# Side-chain swaps in a nanobody against a bacterial MPN domain-containing protein

The target was a bacterial MPN domain-containing protein: MELTSIIEVIRIKQEIREEMVALEHATLRSPACARSIAAPFIADDDREVFLVIMLNTKNRVIGVHRAHVGSVNSSIVHPREVFKCAILNNASCLVVCHQHPSGDPTPSREDIEVTERLHEAGQLVGIPVLDHLILGADESYVSMKQRGYMG

The starting nanobody, numbered sequentially along its chain, was: EVQLLESGGGEVQPGGSLRLSCAASGFTFSSYEMSWYRQAPGKQREWVSVIDSKDITTYAESVKGRFTISRDNAKNTLYLQMSSLRAEDTAVYYCVREDNIYDGRQFINIQYWGQGTLVTVKP

Predicted starting complex, target first:
């Protein structure tokens, strides 16, 4: 008998991080609320961060995941990186966010493509992506859903 | 009842300036995100700028650096200061209250529109 190594997923460890932001009581009802929740998790990192906010059926935040993206010049976020954490945490829906290093939240062509891809993946997986926020300087933001970039 | 009444439109020379106003009533003005939209003749409505309840502003690329959105919560009034006006800025300008809501598994956008005010930039 030839033995080979396999991976059995038995348990995924979650690291609980307590912040001074009132995350544990947050009901995420609007893009402005989502920006306020997202800002502390992105503003303290000198790298481009793609953030996934996981929600339950009552729009309460059940988790926040920092899904670090690839090189700055091609910030393409793959659905598997966004949805693996969402699936494991039984998220009902998501809001995703990332910042522009320039401080200008105007969507790029790449942002539009990522938004469409995550929207489609969310519909297929059964975990809708409600919105994608592009964060800029001075707490500015663009909601991709509000701007009509999500189906 | 939400009411939005725009004013301040008119004719202006290229490079000139205008200040649009929007008087709001029927809601707690300070609590809501407010936008300006415009519609040029024969074209689709186009977003121009937004200011949220925390006075955070964003602008369409075509107007950035030339237009300034602001609000006066004591007077329930939204403003758009327009400068360096160009012929392509000719449009009816609309004041809009934005209700953007995450409700269960969906995003709901409800917009309340004013009647608009015409801005004409002469050739």
């Amino acid at each position: 008998m030839e033995l080979t190594s396999i991976i059995e997923v038995i348990r995924i460890k979650q690291e609980i991080r307590e912040e001074m932001v009132a995350l544990e009581h947050a009901t995420l009802r609007s893009p402005a609320c989502a920006r306020s929740i997202a800002a502390p998790f992105i503003a303290d990192d000198d790298r481009e961060v793609f953030l996934v906010i996981m929600l339950n059926t009552k729009n309460r935040v059940i988790g926040v995941h920092r899904a670090h993206v690839g090189s700055v010049n091609s910030s393409i976020v793959h659905p598997r990186e966004v949805f693996k954490c969402a699936i494991l945490n039984n998220a009902s829906c998501l809001v995703v966010c990332h910042q522009h290093p320039s401080g200008d939240p105007t969507p790029s062509r790449e942002d539009i493509e990522v938004t469409e891809r995550l929207h489609e993946a969310g519909q297929l997986v059964g975990i809708p992506v409600l919105d994608h926020l592009i964060l800029g300087a001075d707490e500015s933001y663009v909601s991709m859903k509000q701007r009509g970039y999500m189906g | 009842e939400v009411q939005l009444l725009e004013s301040g439109g008119g004719e202006v020379q290229p490079g000139g300036s205008l200040r649009l106003s929007c008087a709001a009533s029927g809601f707690t003005f300070s609590s809501y995100e407010m936008s300006w939209y415009r519609q040029a003749p024969g074209k689709q409505r186009e977003w121009v700028s937004v200011i949220d309840s925390k006075d955070i502003t964003t602008y369409a690329e075509s107007v950035k650096g030339r237009f300034t959105i602001s609000r006066d919560n004591a007077k329930n009034t939204l403003y758009l200061q327009m400068s360096s006006l160009r012929a392509e800025d000719t449009a009816v300008y609309y004041c809009v209250r934005e209700d953007n809501i995450y409700d269960g598994r969906q995003f709901i956008n409800i917009q309340y529109w004013g009647q608009g005010t015409l801005v004409t930039v002469k050739p």

All structures and effects on binding described here came from computational prediction, and none was measured in a laboratory.

## 1. I56R, I101R, R105G and F107L

In the binder's CDR2, Ile56 rested against target Glu139. In CDR3, Ile101 grazed target Arg29, Arg105 hydrogen-bonded to target Ser92 and Gly126, and Phe107 lay against target Asp131, Lys145 and Gln146.

Together, the four swaps seemed to diminish predicted affinity greatly. No reliable binding arrangement emerged. Removing the Arg105 side chain and the Phe107 ring may have stripped away useful contacts, but no single swap could be blamed.

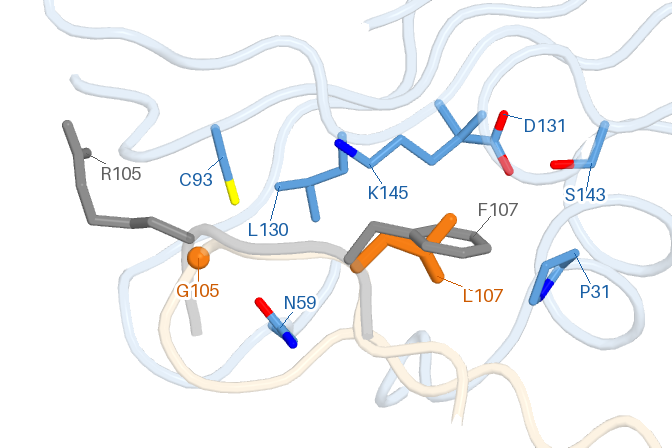
F107L and R105G near target Cys93, Asp131 and Lys145, with old side chains gray, new ones orange and target residues blue. Here and below, any dashes link polar atoms that lie close in one sampled model; the discussion ignores those that don't recur across predictions.

## 2. E33L and R105T

Binder Glu33, in CDR1, hydrogen-bonded to target Gln146, while binder Arg105 reached target Ser92, Gly126 and Pro128.

Following these swaps, the binder was predicted to bind more weakly than the starting design, and its placement became uncertain. Leucine cannot form glutamate's side-chain hydrogen bond, and threonine lacks arginine's reach, so either change could have contributed.

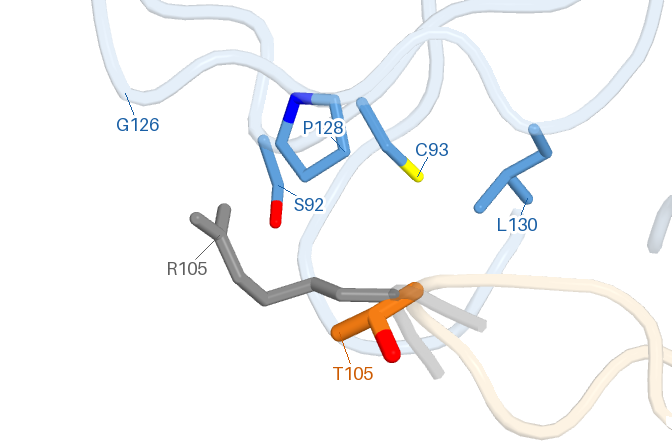
R105T laid onto the earlier design's pose, near target Ser92, Gly126 and Pro128.

## 3. E33L and N100T

Both original binder residues met target Gln146: Glu33 through a hydrogen bond, and CDR3's Asn100 through packing that extended to target Pro31.

Our calculations indicated that the pair strongly disfavored complex formation. They gave no dependable structure. Disturbing two neighbors of Gln146 at once was a plausible cause, though the effects could not be separated.

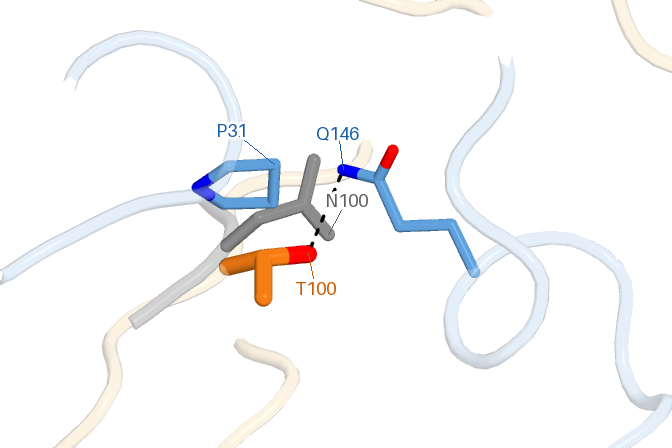
N100T beside target Pro31 and Gln146.

## 4. I56D

Binder Ile56, which leaned on target Glu139, became aspartate.

The swap seemed to reduce predicted affinity sharply, and the starting design remained the running best. The variant could not be placed with confidence. Repulsion was a likely explanation, since a carboxylate replaced a hydrophobic side chain next to the target's acidic Asp138–Glu139 loop.

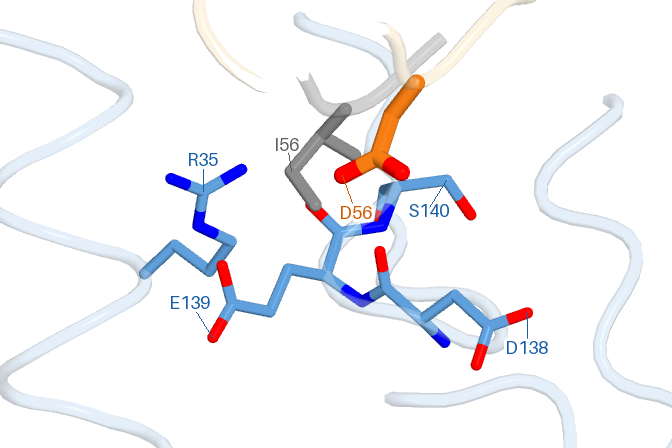
I56D near target Asp138, Glu139 and Ser140.

## 5. T58N

Binder Thr58, in CDR2, made only glancing contact with target Pro105, Ser140, Tyr141 and Arg147.

Following T58N, the binder was expected to bind about as strongly as before, and the swap was not kept. Asparagine brushed target Val142 and Arg147. One small polar residue apparently stood in for another at a loosely engaged position.

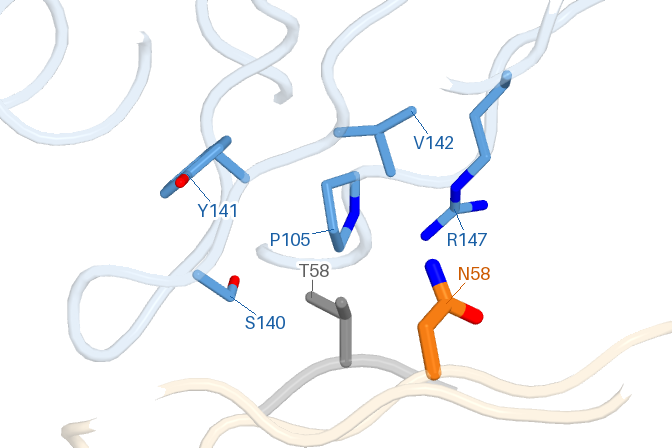
T58N near target Tyr141, Val142 and Arg147.

## 6. V50P

Binder Val50, at the start of CDR2, lightly touched target Arg147.

Our calculations indicated that V50P favored complex formation, and this variant became the running best. The proline had no persistent target contact, so direct contacts did not explain the gain. Its ring restricts the backbone and may have helped position CDR2.

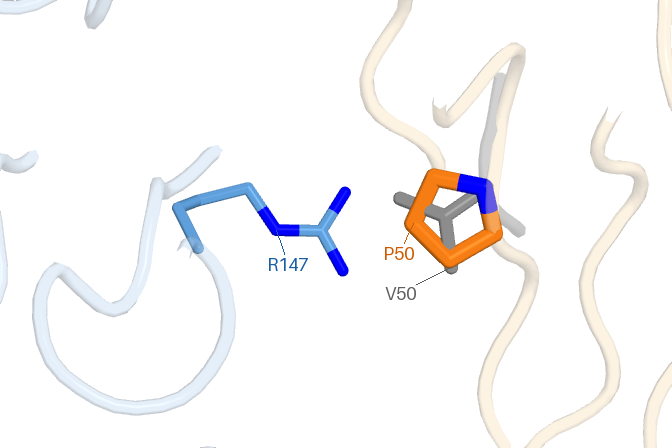
V50P beside target Arg147.

## 7. D103A

Binder Asp103, in CDR3, only skimmed target Asn59.

D103A seemed to leave predicted affinity essentially intact and was not carried forward. Alanine made the same faint contact, suggesting that the carboxylate contributed little in this design.

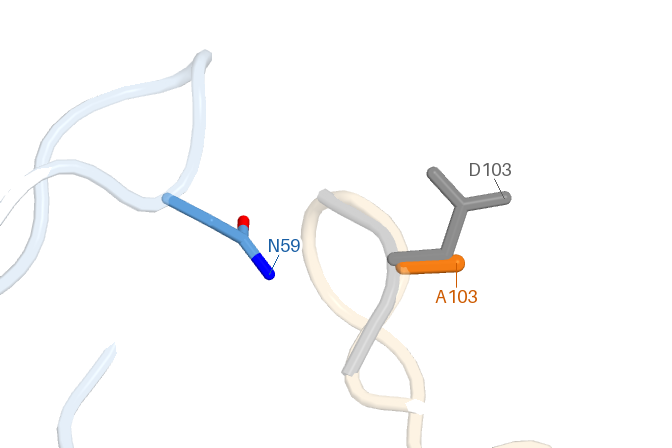
D103A beside target Asn59.

## 8. Y102W

Binder Tyr102, in CDR3, nestled among target Leu28 through Pro31, Val95, Leu130 and Asp131. It hydrogen-bonded to Asp131, and its backbone bonded to target Arg29 and Asn59.

Following Y102W, modelled binding was far weaker than for the running best, with no convincing docked arrangement. Tryptophan is bulkier and lacks the tyrosine hydroxyl, so it probably suited neither the shape nor the polar partner of this site.

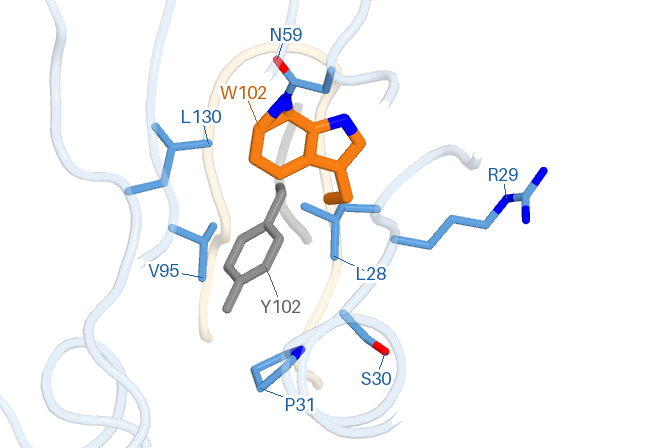
Y102W among target Leu28, Arg29, Pro31, Val95 and Leu130.

## 9. D103I

Binder Asp103, with its marginal contact to target Asn59, was replaced by a branched hydrophobic residue.

Our calculations indicated that D103I was roughly neutral toward complex formation, leaving the running best unchanged. Isoleucine also just grazed Asn59. The position probably offered too little target surface to reward a larger nonpolar side chain.

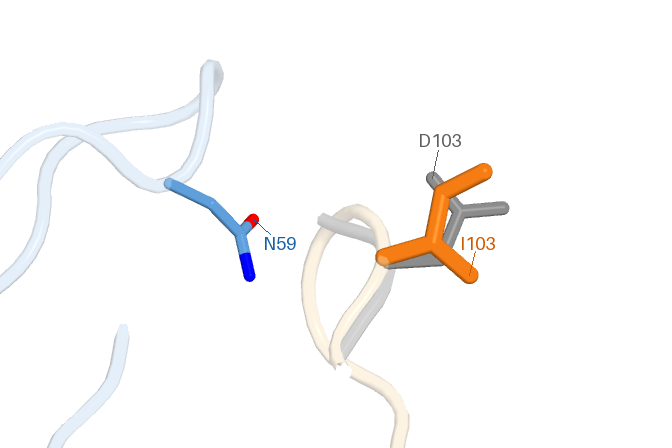
D103I beside target Asn59.

## 10. I56N, T58I, N100D and G104T

In the running best, binder Ile56 touched target Glu139, and binder Thr58 now hydrogen-bonded to the backbone of target Tyr141. In CDR3, Asn100 lay against target Pro31 and Gln146, and the Gly104 backbone bonded to target Asn59.

The combination seemed to diminish computed affinity severely. No trustworthy complex was obtained. Lost hydrophobic packing, a missing hydroxyl, a new charge or reduced backbone freedom could each have contributed.

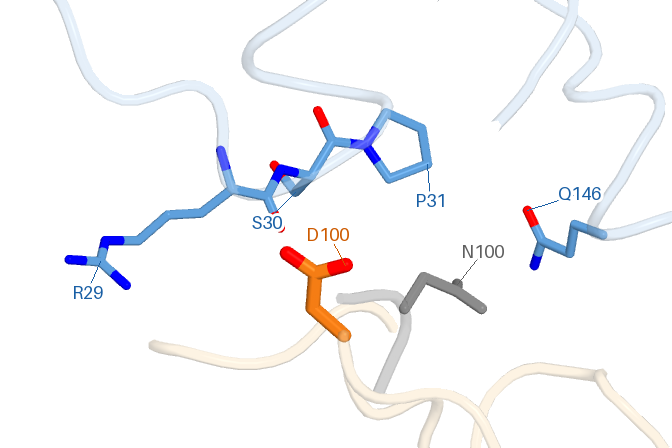
N100D laid onto the earlier design's pose, near target Pro31 and Gln146.

## 11. E98R

Binder Glu98, near the base of CDR3, was in light contact with target Gln146 and Arg147.

Following this charge reversal, the binder was predicted to bind much more weakly. Arg98 packed against Gln146. Elsewhere, binder Lys54 gained a salt bridge to target Glu139, but binder Lys64 lost its bridge to target Asp104, and binder Thr58 lost its hydrogen bond. A positive charge near Arg147 may have pushed the binder into a poorer fit.

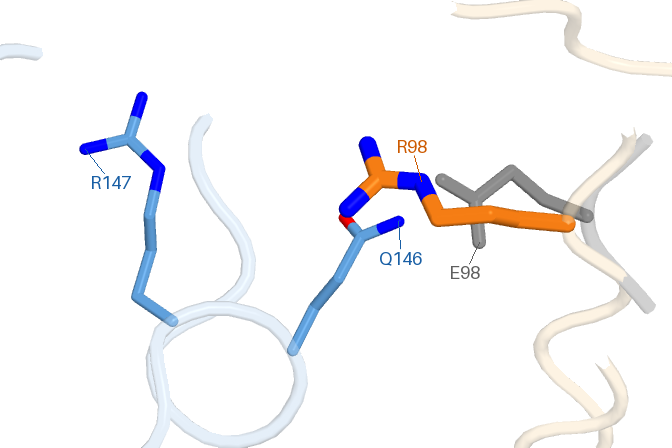
E98R beside target Gln146 and Arg147.

## 12. T58W

This swap put a large aromatic group in place of binder Thr58, the hydrogen-bond partner of the target's Tyr141 backbone.

Our calculations indicated that T58W disfavored complex formation. Tryptophan lay against target Arg147, and the hydrogen bond disappeared. Binder Lys54 replaced binder Ile56 against target Glu139, and binder Lys64 lost its salt bridge. Accommodating the ring apparently shifted the interface at a cost that the new contacts did not repay.

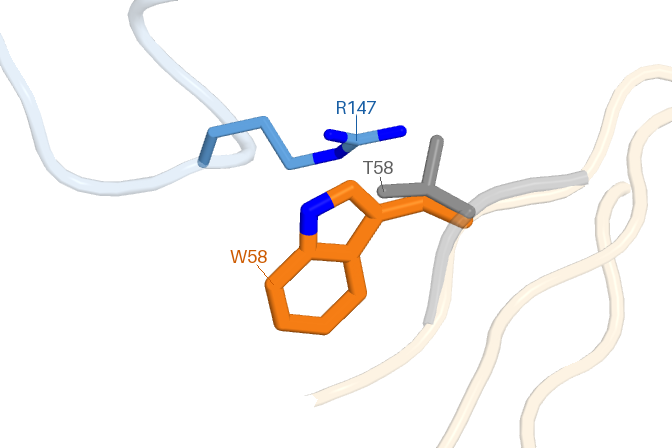
T58W near target Arg147, with the old binder laid onto the new pose.

## 13. E98K

Binder Glu98, at the fringe of target Gln146 and Arg147, became lysine.

E98K seemed to lower predicted affinity drastically, and no binding geometry could be assigned with confidence. That both lysine and arginine fared so poorly pointed to their shared charge, which Arg147 would repel.

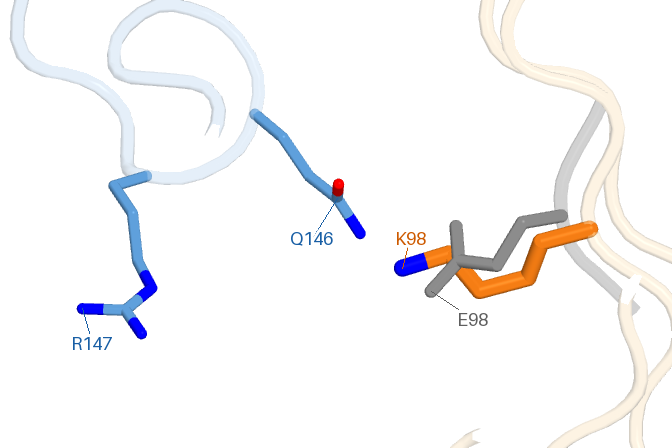
E98K beside target Gln146 and Arg147.

## 14. Q111R

Binder Gln111, late in CDR3, had no lasting contact with the target.

Following Q111R, the binder was predicted to bind more strongly, and the swap joined V50P in the running best. Arginine hydrogen-bonded to the backbone of target Gln146, although it also approached the like-charged target Arg147. Its longer reach probably supplied a bond worth more than that repulsion cost.

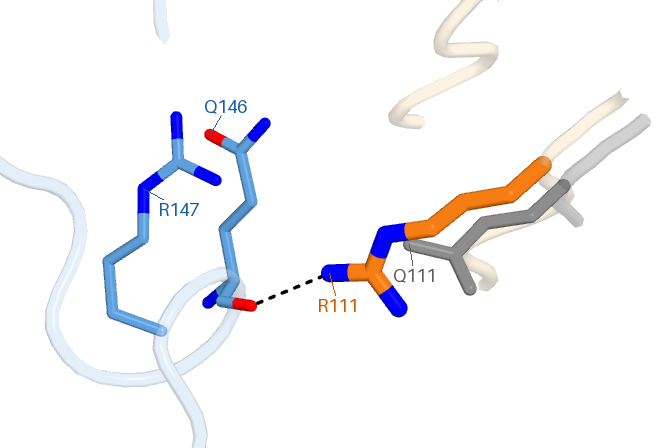
Q111R beside target Gln146 and Arg147.

## 15. N100V

Binder Asn100 sat against target Pro31 and Gln146.

Our calculations indicated that N100V disfavored complex formation, so the running best stood. Valine kept the Pro31 contact but not the one with Gln146. Binder Trp47, Pro50 and Ile56 gained contacts, whereas binder Thr58 and Glu61 lost hydrogen bonds and binder Tyr102 drew away from target Leu28. The losses presumably outweighed the gains.

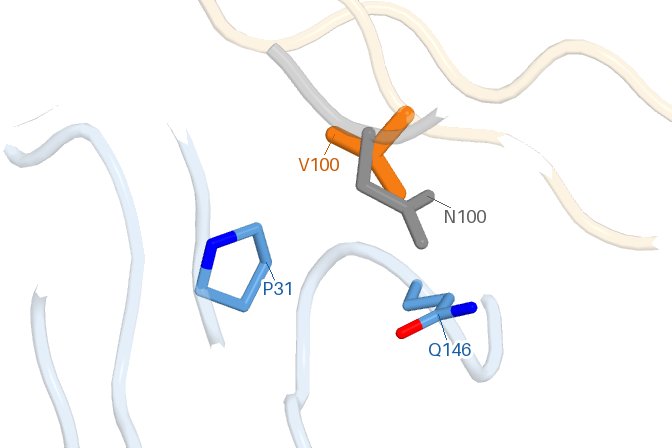
N100V beside target Pro31 and Gln146.

## 16. N100V and D103A

Two CDR3 residues changed together: Asn100, which touched target Pro31 and Gln146, and Asp103, which brushed target Asn59.

The pair seemed to enhance predicted affinity, and both swaps entered the running best. Val100 now reached both Pro31 and Gln146, while Ala103 still only brushed Asn59. Binder Pro50 settled against target Arg147, and binder Arg111 no longer crowded that positive charge.

Only D103A distinguished this variant from trial 15, yet it had been neutral in an earlier design. The swaps therefore appeared to depend on context, perhaps because alanine let the loop seat valine differently.

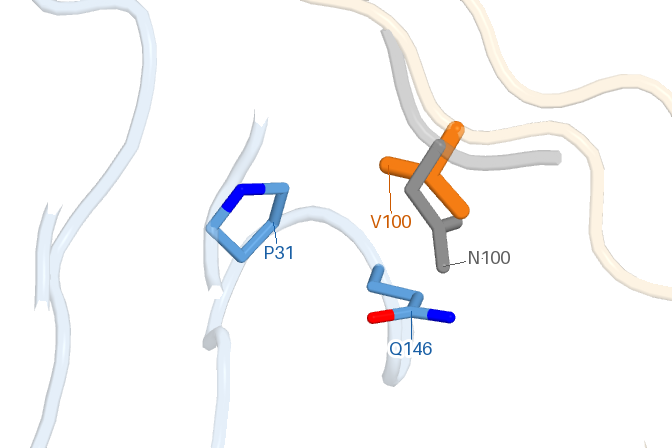
N100V in the double swap, beside target Pro31 and Gln146.

## 17. S35Q

Binder Ser35, in CDR1, lay just within reach of target Arg147, which by now formed salt bridges with binder Glu33 and Glu98.

Following S35Q, computed binding was far weaker. Glutamine hydrogen-bonded to Arg147, but both salt bridges and the Pro50 packing vanished, and Glu98 engaged target Gln146 instead. The longer side chain probably displaced several better partners of the arginine.

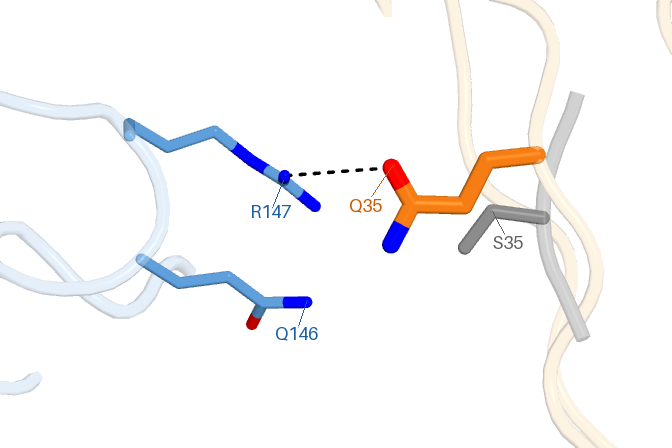
S35Q beside target Gln146 and Arg147.

## 18. F29I, I101Y, R105L and N109D

Binder Phe29, in CDR1, had no stable target contact. In CDR3, Ile101 grazed target Arg29, Asn109 grazed target Gln146, and Arg105 hydrogen-bonded to target Ser92 and Gly126 while resting on Pro128.

Our calculations indicated that the four swaps favored complex formation, and all were kept. Leu105 packed against target Ser92 and Cys93. Ile29 stayed out of contact, and Tyr101 and Asp109 touched the target only lightly. Binder Glu98 gained a hydrogen bond to target Gln146, and binder Phe107 reached target Pro31. Nonpolar packing may have compensated for the arginine's hydrogen bonds, but no swap could be credited alone.

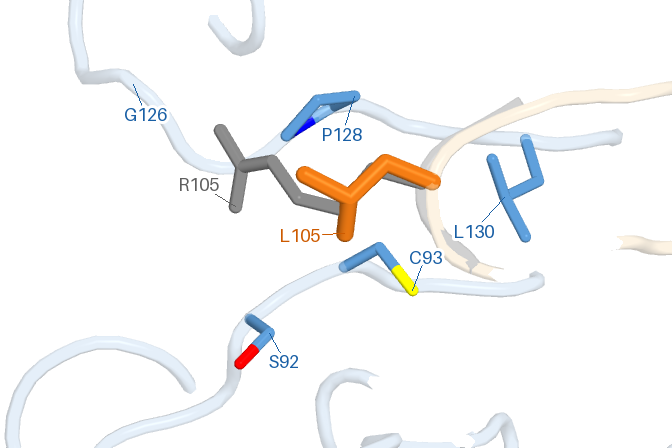
R105L near target Ser92, Cys93, Gly126 and Pro128.

## The overall best design

The design from trial 18 was best overall, carrying F29I, V50P, N100V, I101Y, D103A, R105L, N109D and Q111R. It was predicted to bind far better than the starting nanobody, with a confidently modelled interface.

Its sequence was: EVQLLESGGGEVQPGGSLRLSCAASGFTISSYEMSWYRQAPGKQREWVSPIDSKDITTYAESVKGRFTISRDNAKNTLYLQMSSLRAEDTAVYYCVREDVYYAGLQFIDIRYWGQGTLVTVKP

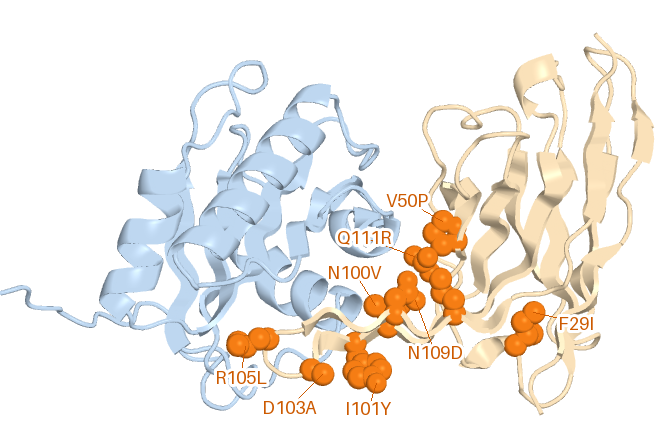
The whole final complex, with the target pale blue, the binder pale orange and side chains that differ from the start as orange spheres.

## What this target wants from a binder

The predictions favored a close network around target Gln146 and Arg147. Binder Glu33 and Glu98 supplied negative charge, Tyr37 and Arg111 added hydrogen bonds, and Trp47 and Pro50 provided packing. A small serine at binder position 35 appeared to leave room for this arrangement.

In CDR3, they favored tyrosine at 102, fitted against target Leu28 through Pro31 and bonded to Asp131. The best design surrounded it with nonpolar Val100, Leu105 and Phe107 and retained Gly104, although positions 104, 105 and 107 were never changed alone. Valine at 100 helped only alongside alanine at 103. Elsewhere, hydrophobic binder Ile56 and basic Lys54 met target Glu139, while binder Lys64 paired with target Asp104.

On the binder, the predictions argued against positive charge at 98, aspartate at 56, tryptophan at 58 or 102, and glutamine at 35. They tended to favor new contacts that left the existing salt bridges and packing in place.